# Fitting a minibinder to a bacterial RES domain protein

The surface this binder covers is rich in aromatic side chains. It spans a strand, nearby loops and one face of a helix, where phenylalanine, tryptophan and tyrosine rings lie alongside positively charged arginines. The target is a bacterial RES domain-containing protein, and the design is a helical minibinder of 76 residues.

Target sequence: MTHEHLHVYEVRPRKDKRGVDLISDALPFGRLWYAGADAVANAIGYAEHRSRSHDAVIRVFDESSNVIETHEHKGDFKEW

Starting binder: MSKKELIKRFEKIVKKYENYNSELSFAALHQLKSSSKADVSVREVAKSVLKIVKNAKGYDKELSNDFIALLEKAIQ

In silico complex, binder last:
Amino acid sequence: MTHEHLHVYEVRPRKDKRGVDLISDALPFGRLWYAGADAVANAIGYAEHRSRSHDAVIRVFDESSNVIETHEHKGDFKEW
Amino acid sequence: MSKKELIKRFEKIVKKYENYNSELSFAALHQLKSSSKADVSVREVAKSVLKIVKNAKGYDKELSNDFIALLEKAIQ
Repeated sequence: MTHEHLHVYEVRPRKDKRGVDLISDALPFGRLWYAGADAVANAIGYAEHRSRSHDAVIRVFDESSNVIETHEHKGDFKEW
Repeated sequence: MSKKELIKRFEKIVKKYENYNSELSFAALHQLKSSSKADVSVREVAKSVLKIVKNAKGYDKELSNDFIALLEKAIQ
């Protein structure tokens, strides 16, 4: 079983206040920057798409590094 | 080049290669479209997307080359 391949994402605000970074070892291209009013939602959406066939947890942080949201994603193991 | 024109041209490249590995196209286009809504210049957005494309260790060189050419034009 692949539970040891749980994908862990962090969504952390940028210091310039222009959005967030999506950070994970599951990202094949390094961290992704999302700007704008929907930055957090877009980062979560990408993480869920990228890890659609894996269990994942997405933690959203505030500027003090407190977790303010946790999103759990269960992989779709019914698709080939 | 405007953000709108960059997105339009980027979408054409994504469509051209839609039968290839879509992971790079999805990540790059998703970031381009999302971040273009912010108060950032087209050059800043293009540079950030170019970093994604150049960090790709993908096997889609035709796709990557088309993205790079477009993004470098937008950075000028």

Every structure and binding outcome here is a computer prediction, not a measurement. In each round, a script mutates the best binder so far, called the template. Target residues are identified as such, and all others belong to the binder.

## Round 1

Gln31, on the binder's second helix, hydrogen-bonds to the backbone of the target's Trp33. Is binding lost with Gln31Trp?

Yes, predicted binding declines. The variant has no reliable placement on the target, but a bulky indole probably cannot reproduce glutamine's bond to the strand.

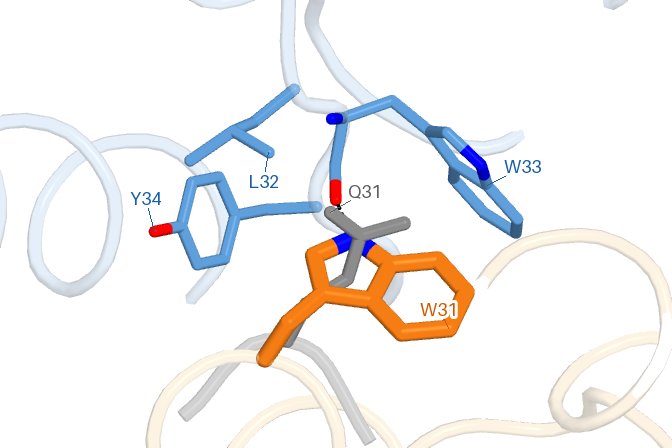
Gln31Trp, with the old side chain in gray, the new one in orange and the target's Leu32, Trp33 and Tyr34 in blue. In every panel, a dashed line is a polar contact in that particular model; the description keeps to bonds found in a majority of the models.

## Round 2

Glu23 touches the target's Phe29 and forms a salt bridge with its Arg50. Ser34 meets target Tyr34 and Asn42, and the loop residue Ala56 rests on target Phe29. Does Glu23Trp + Ser34Tyr + Ala56Tyr improve binding?

No, it makes predicted binding far worse. The new contacts are uncertain, though losing a charge pair while adding three large rings could plausibly spoil the fit.

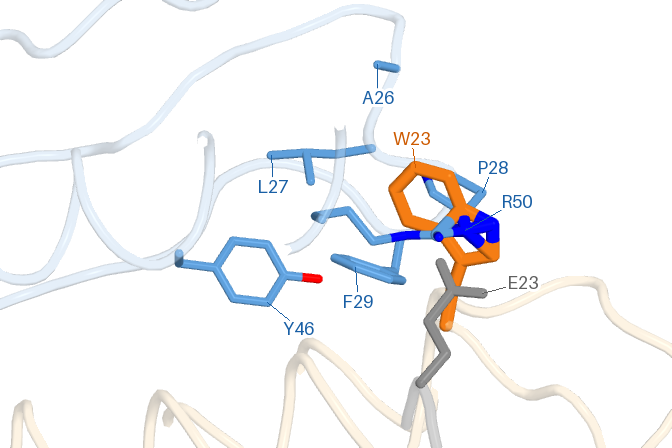
Glu23Trp beside the target's Phe29, Tyr46 and Arg50.

## Round 3

What consequence does Glu23Gln have, at the second-helix position that meets the target's Phe29 and Arg50?

Predicted binding becomes weaker. Gln23 only grazes the target's Pro28 and Phe29, and the salt bridge is gone. Glutamine is nearly the same shape as glutamate, so the negative charge seems to be what matters.

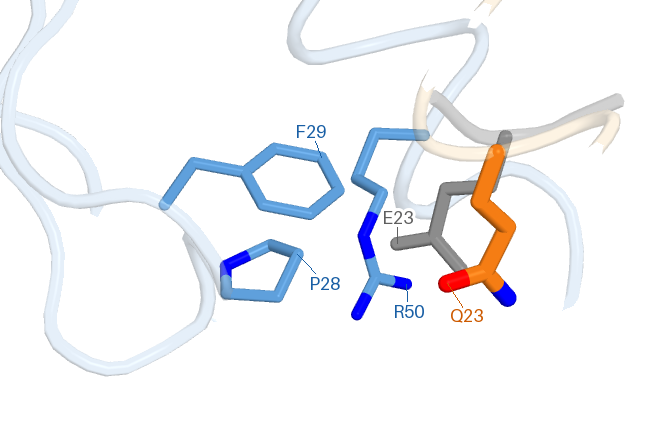
Glu23Gln near the target's Pro28, Phe29 and Arg50.

## Round 4

Phe26 lies against the target's Tyr46 and His49. What is the call on Phe26Ala: keep, cut or indifferent?

Cut, because modelled binding worsens. No dependable structure emerges, but a methyl group would likely leave bare the surface that the ring covers.

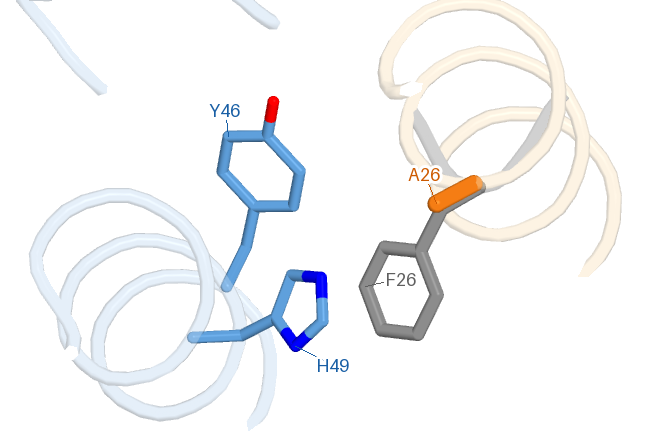
Phe26Ala overlaid on the template's pose, by the target's Tyr46 and His49.

## Round 5

Glu23, Leu24 and Ala56 all contact the target's Phe29, and Glu23 also pairs with its Arg50. Is Glu23Ile + Leu24Ile + Ala56Ile a gain-of-affinity change?

No, it reduces predicted affinity. The binding geometry is unresolved. Losing the acid at position 23 could account for the decline, as in round 3, although the other mutations may contribute.

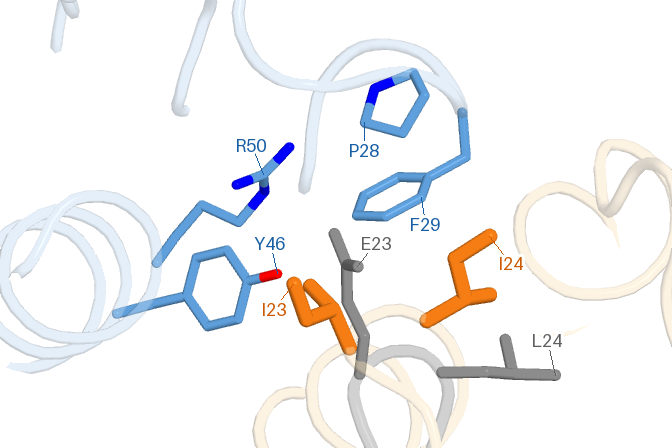
Glu23Ile and Leu24Ile near the target's Phe29, Tyr46 and Arg50.

## Round 6

Ala38, in the loop after the second helix, touches the target's Ala35. Is binding lost with Ala38Gln?

Yes, predicted binding falls sharply. The model cannot place this variant with confidence. Perhaps the two loops approach too closely to admit a longer side chain.

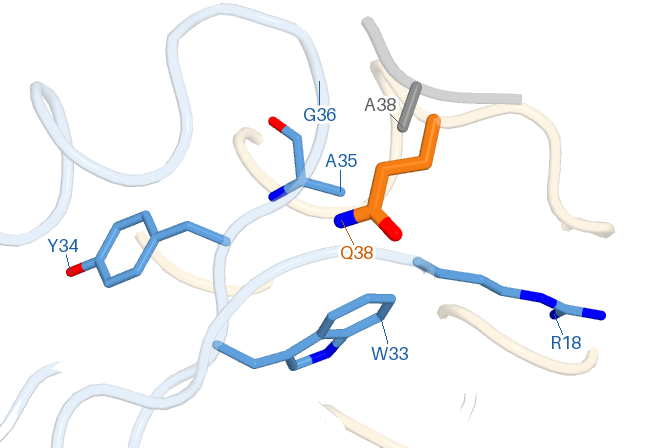
Ala38Gln beside the target's Trp33, Ala35 and Gly36.

## Round 7

Leu24 contacts the target's Phe29, Val40 its Trp33, and Ile52, on the third helix, its Phe29 and Leu32. Does Leu24Met + Val40Ser + Ile52Arg improve binding?

No, computed binding is much worse. With no trustworthy complex to inspect, one guess is that serine and arginine are too polar to replace these hydrophobic contacts.

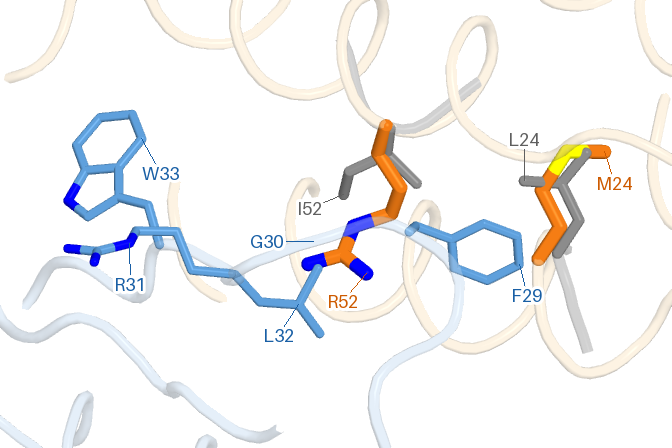
Ile52Arg and Leu24Met superimposed on the template's pose, near the target's Phe29 and Leu32.

## Round 8

His30 hydrogen-bonds to the target's Tyr34 and touches its Asn42 and Tyr46. Gln31 bonds to the backbone of target Trp33, and Ser34 meets target Tyr34 and Asn42. What does His30Tyr + Gln31Trp + Ser34Gln do to binding?

Predicted binding becomes far weaker. No clear arrangement is found, but enlarging three neighbors on one helix face may disrupt their closely fitted polar contacts.

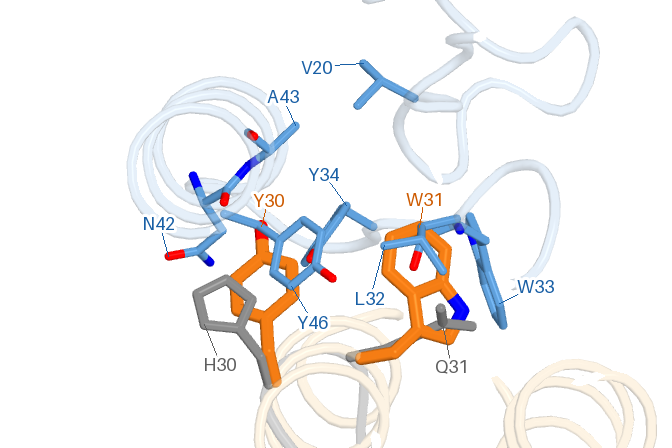
His30Tyr and Gln31Trp laid onto the template's pose, by the target's Trp33, Tyr34 and Tyr46.

## Round 9

Ala27, on the second helix, nestles against the target's Phe29 and Tyr46. Keep, cut or indifferent on Ala27Ser?

Cut, as predicted binding worsens greatly. The binder's position becomes uncertain. Serine may bring a hydroxyl among the rings without the reach to find a polar partner.

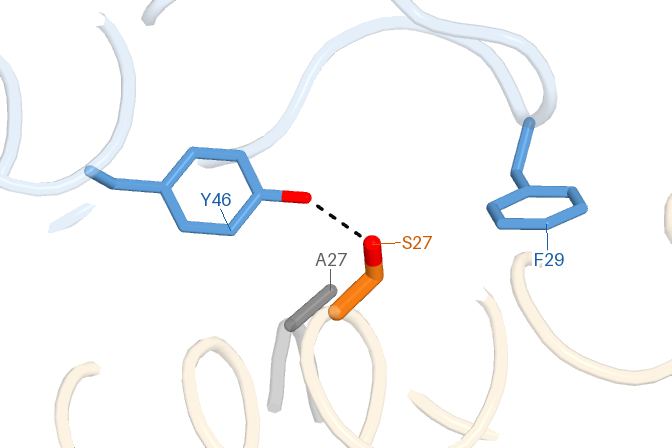
Ala27Ser with the target's Phe29 and Tyr46.

## Round 10

Phe26 covers the target's Tyr46 and His49, while Gln31 and Ser35 bond to the target backbone at Trp33 and Ala35, respectively. Does Phe26His + Gln31Phe + Ser35Phe bring a gain in affinity?

No, expected affinity drops steeply. The new contacts cannot be read reliably, but phenylalanine side chains cannot supply those hydrogen bonds, which is probably part of the cost.

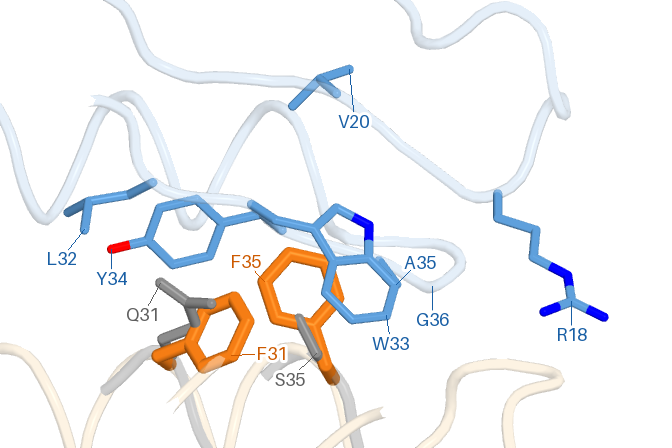
Gln31Phe and Ser35Phe overlaid on the template's pose, along the target's Trp33, Tyr34 and Ala35.

## Round 11

Phe26 leans on the target's Tyr46 and His49, Ser35 bonds to its Ala35, and Val40 touches its Trp33. Is binding lost with Phe26Met + Ser35Ile + Val40Leu?

Yes, modelled binding declines, and the complex is poorly defined. Giving up a ring and a hydroxyl may cost more than the aliphatic replacements return.

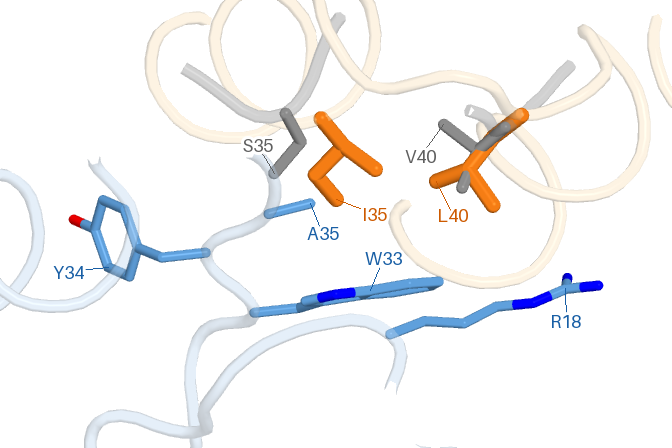
Ser35Ile and Val40Leu near the target's Arg18, Trp33 and Ala35.

## Round 12

The template is still the starting design, with Ala27 against the target's Phe29 and Tyr46. Does Ala27Glu improve binding?

Yes, predicted binding improves, and this variant becomes the template. Glu27 lies along the target's Phe29 and Leu32, hydrogen-bonds to its Tyr46 and forms a salt bridge with its Arg50. Unlike serine, glutamate appears long enough to cross the hydrophobic patch and reach polar partners.

Elsewhere, Ser35 gains packing and Ser48 a hydrogen bond with target Trp33. His30 and Ser34 leave target Asn42, and Glu23 loses its close packing against target Arg50.

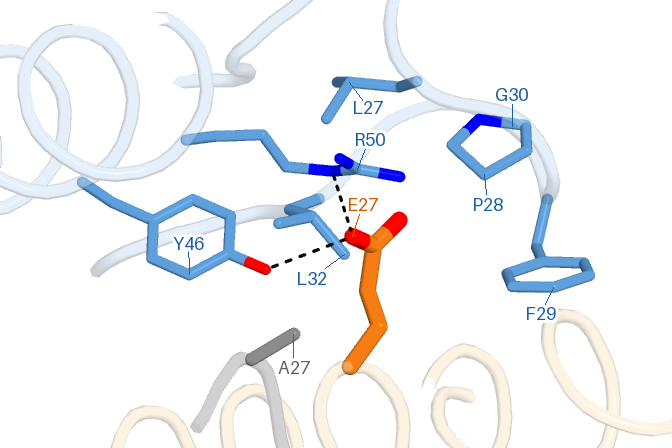
Ala27Glu among the target's Phe29, Leu32, Tyr46 and Arg50.

## Round 13

Glu27 now pairs with the target's Arg50 and Glu44 with its Arg18, while Tyr59, on the fourth helix, just brushes its Phe29. What follows from Glu27Arg + Glu44Arg + Tyr59Gln?

Computed binding becomes much weaker, with no convincing docked structure. Both charge reversals put arginine where it would face a target arginine, so repulsion is a likely contributor.

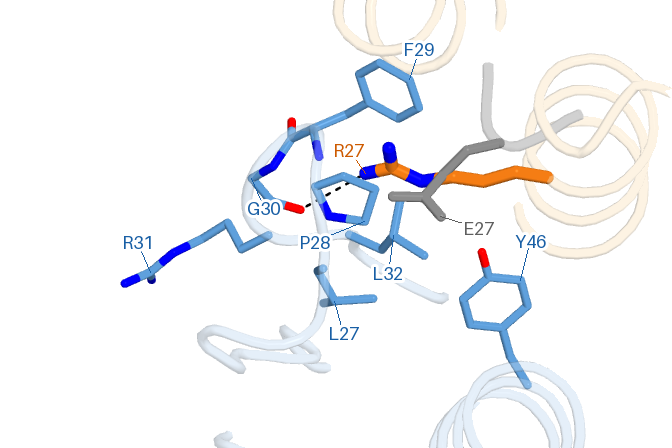
Glu27Arg near the target's Phe29, Leu32 and Tyr46.

## Round 14

Leu24 touches the target's Phe29. In the binder's loop, Ala38 meets target Ala35, and Val40 meets target Arg18 and Trp33. What is the call on Leu24Val + Ala38Leu + Val40Tyr?

Cut, since predicted binding is far worse. The geometry is in doubt. Crowding at the loop would agree with round 6, but shortening the side chain at position 24 could also matter.

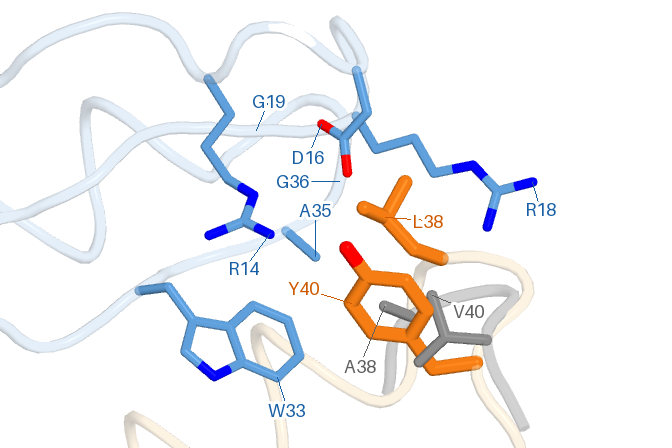
Val40Tyr and Ala38Leu beside the target's Arg18, Trp33 and Ala35.

## Round 15

Leu24 rests against the target's Phe29. Is Leu24Thr a gain-of-affinity substitution?

No, it greatly reduces predicted affinity, and the model settles on no firm placement. In this template, the shorter, more polar threonine may leave the target's ring too poorly covered.

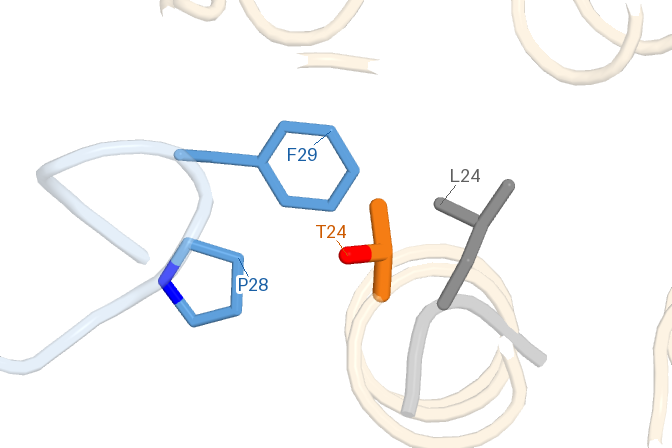
Leu24Thr next to the target's Pro28 and Phe29.

## Round 16

Ser48, on the third helix, touches and hydrogen-bonds to the target's Trp33. Neither Val53 on that helix nor Lys37 in the preceding loop makes a lasting contact. Is binding lost with Lys37Gln + Ser48Glu + Val53Ile?

No, predicted binding strengthens, and all three mutations enter the template. Glu48 stays against the target's Trp33 and forms salt bridges with its Arg14 and Arg31. Gln37 reaches target Ala35, and Ile53 reaches target Phe29. Charge pairing and added packing both look helpful, though their shares cannot be separated.

Nearby, Glu27 picks up target Pro28, Ala28 meets target Phe29, and Ser34 makes a backbone-to-backbone hydrogen bond with target Ala35. In exchange, Glu23, Phe26 and Val40 stop packing against the target's Phe29, Tyr46 and Trp33, respectively.

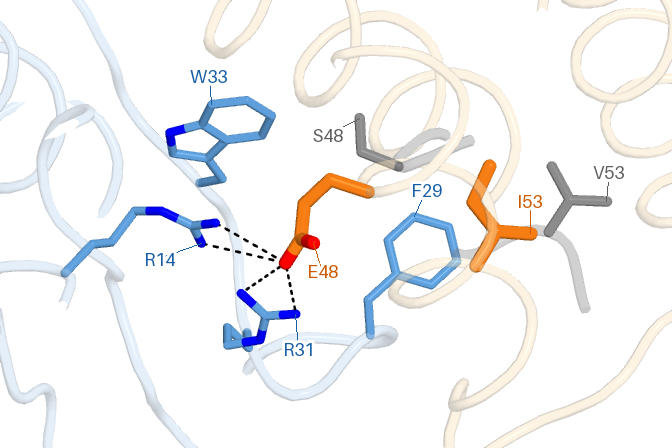
Ser48Glu and Val53Ile with the target's Arg14, Phe29, Arg31 and Trp33.

## Round 17

His30 sits against the target's Tyr34 and Tyr46, hydrogen-bonding to the former. Does His30Tyr improve binding?

No, it makes modelled binding far worse. Tyr30 keeps both ring contacts and a hydrogen bond to target Tyr34, and even adds target Leu32. The contacts do not explain this loss.

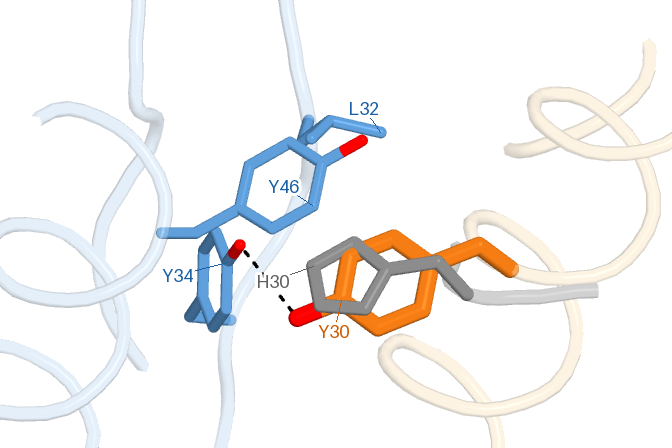
His30Tyr among the target's Leu32, Tyr34 and Tyr46.

## Round 18

His30 engages the target's Tyr34 and Tyr46, Ser35 touches its Trp33, and the loop residue Lys57 skims its Pro28. How does His30Glu + Ser35Met + Lys57Ser affect binding?

Predicted binding becomes much weaker, leaving no credible view of the new contacts. Round 17 makes the loss of histidine a suspect, but either companion could share the blame.

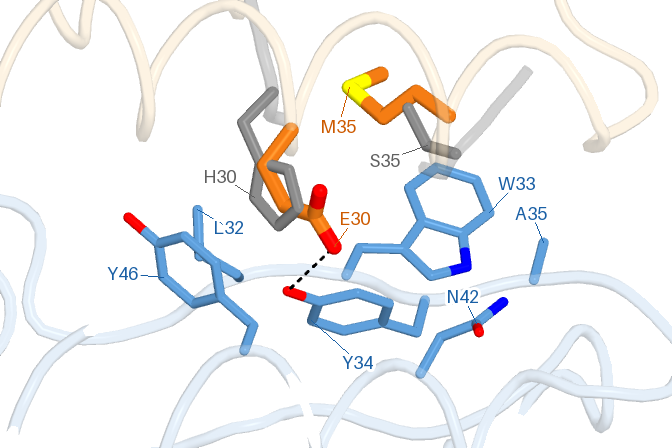
His30Glu and Ser35Met near the target's Trp33, Tyr34 and Tyr46.

## Round 19

Leu24 contacts the target's Phe29, while Glu62 and Ser64, on the fourth helix, have no consistent target partner. Keep, cut or indifferent on Leu24Thr + Glu62Lys + Ser64Ile?

Keep, because predicted binding improves, and all three mutations carry forward. Thr24 and Ile64 both touch target Phe29, and Lys62 makes no stable contact. Leu24Thr alone is very costly in round 15, so context evidently matters. Ile64, or the Ile53 acquired since, may supply the hydrophobic cover that threonine lacks.

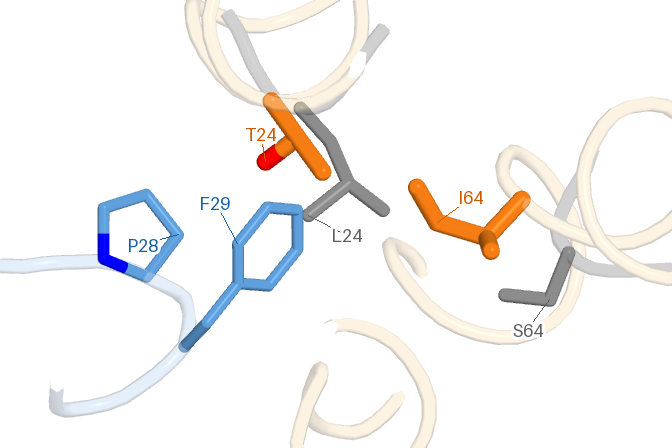
Leu24Thr and Ser64Ile beside the target's Pro28 and Phe29.

## What this target wants from a binder

The best design carries Leu24Thr + Ala27Glu + Lys37Gln + Ser48Glu + Val53Ile + Glu62Lys + Ser64Ile. It is predicted to bind far better than the start, with a confidently modelled interface.

Final binder: MSKKELIKRFEKIVKKYENYNSETSFEALHQLKSSSQADVSVREVAKEVLKIIKNAKGYDKKLINDFIALLEKAIQ

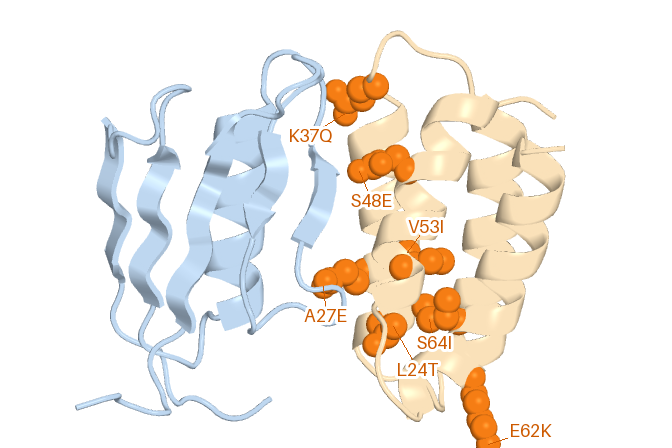
The final complex, with the target in pale blue, the binder in pale orange and side chains that differ from the start as orange spheres.

The predictions favor acids facing the target's arginines. Glu23 and Glu27 pair with target Arg50, Glu44 with target Arg18, and Glu48 with target Arg14 and Arg31. The evidence is cleanest at positions 23 and 27, where single mutations support glutamate.

They also favor a largely hydrophobic cradle for the target's Phe29, including Ala28, Ile52, Ile53, Ala56 and Ile64. Position 24 belongs to this cradle, but threonine there succeeds only alongside other changes and is never shown to help by itself.

Along the target's strand, the preference is for the original polar side chains: His30 bonding to target Tyr34, and Gln31 to the backbone of target Trp33. Beyond the strand, phenylalanine fares better than alanine at position 26 in the starting design, and position 38 does best when small.

The changes to avoid, according to the predictions, are neutralizing or reversing the interface acids, placing serine at position 27, and putting larger side chains at positions 30, 31 or 38. The favored binder surrounds the target's phenylalanine, preserves the hydrogen bonds along its strand and reaches its arginines with glutamates.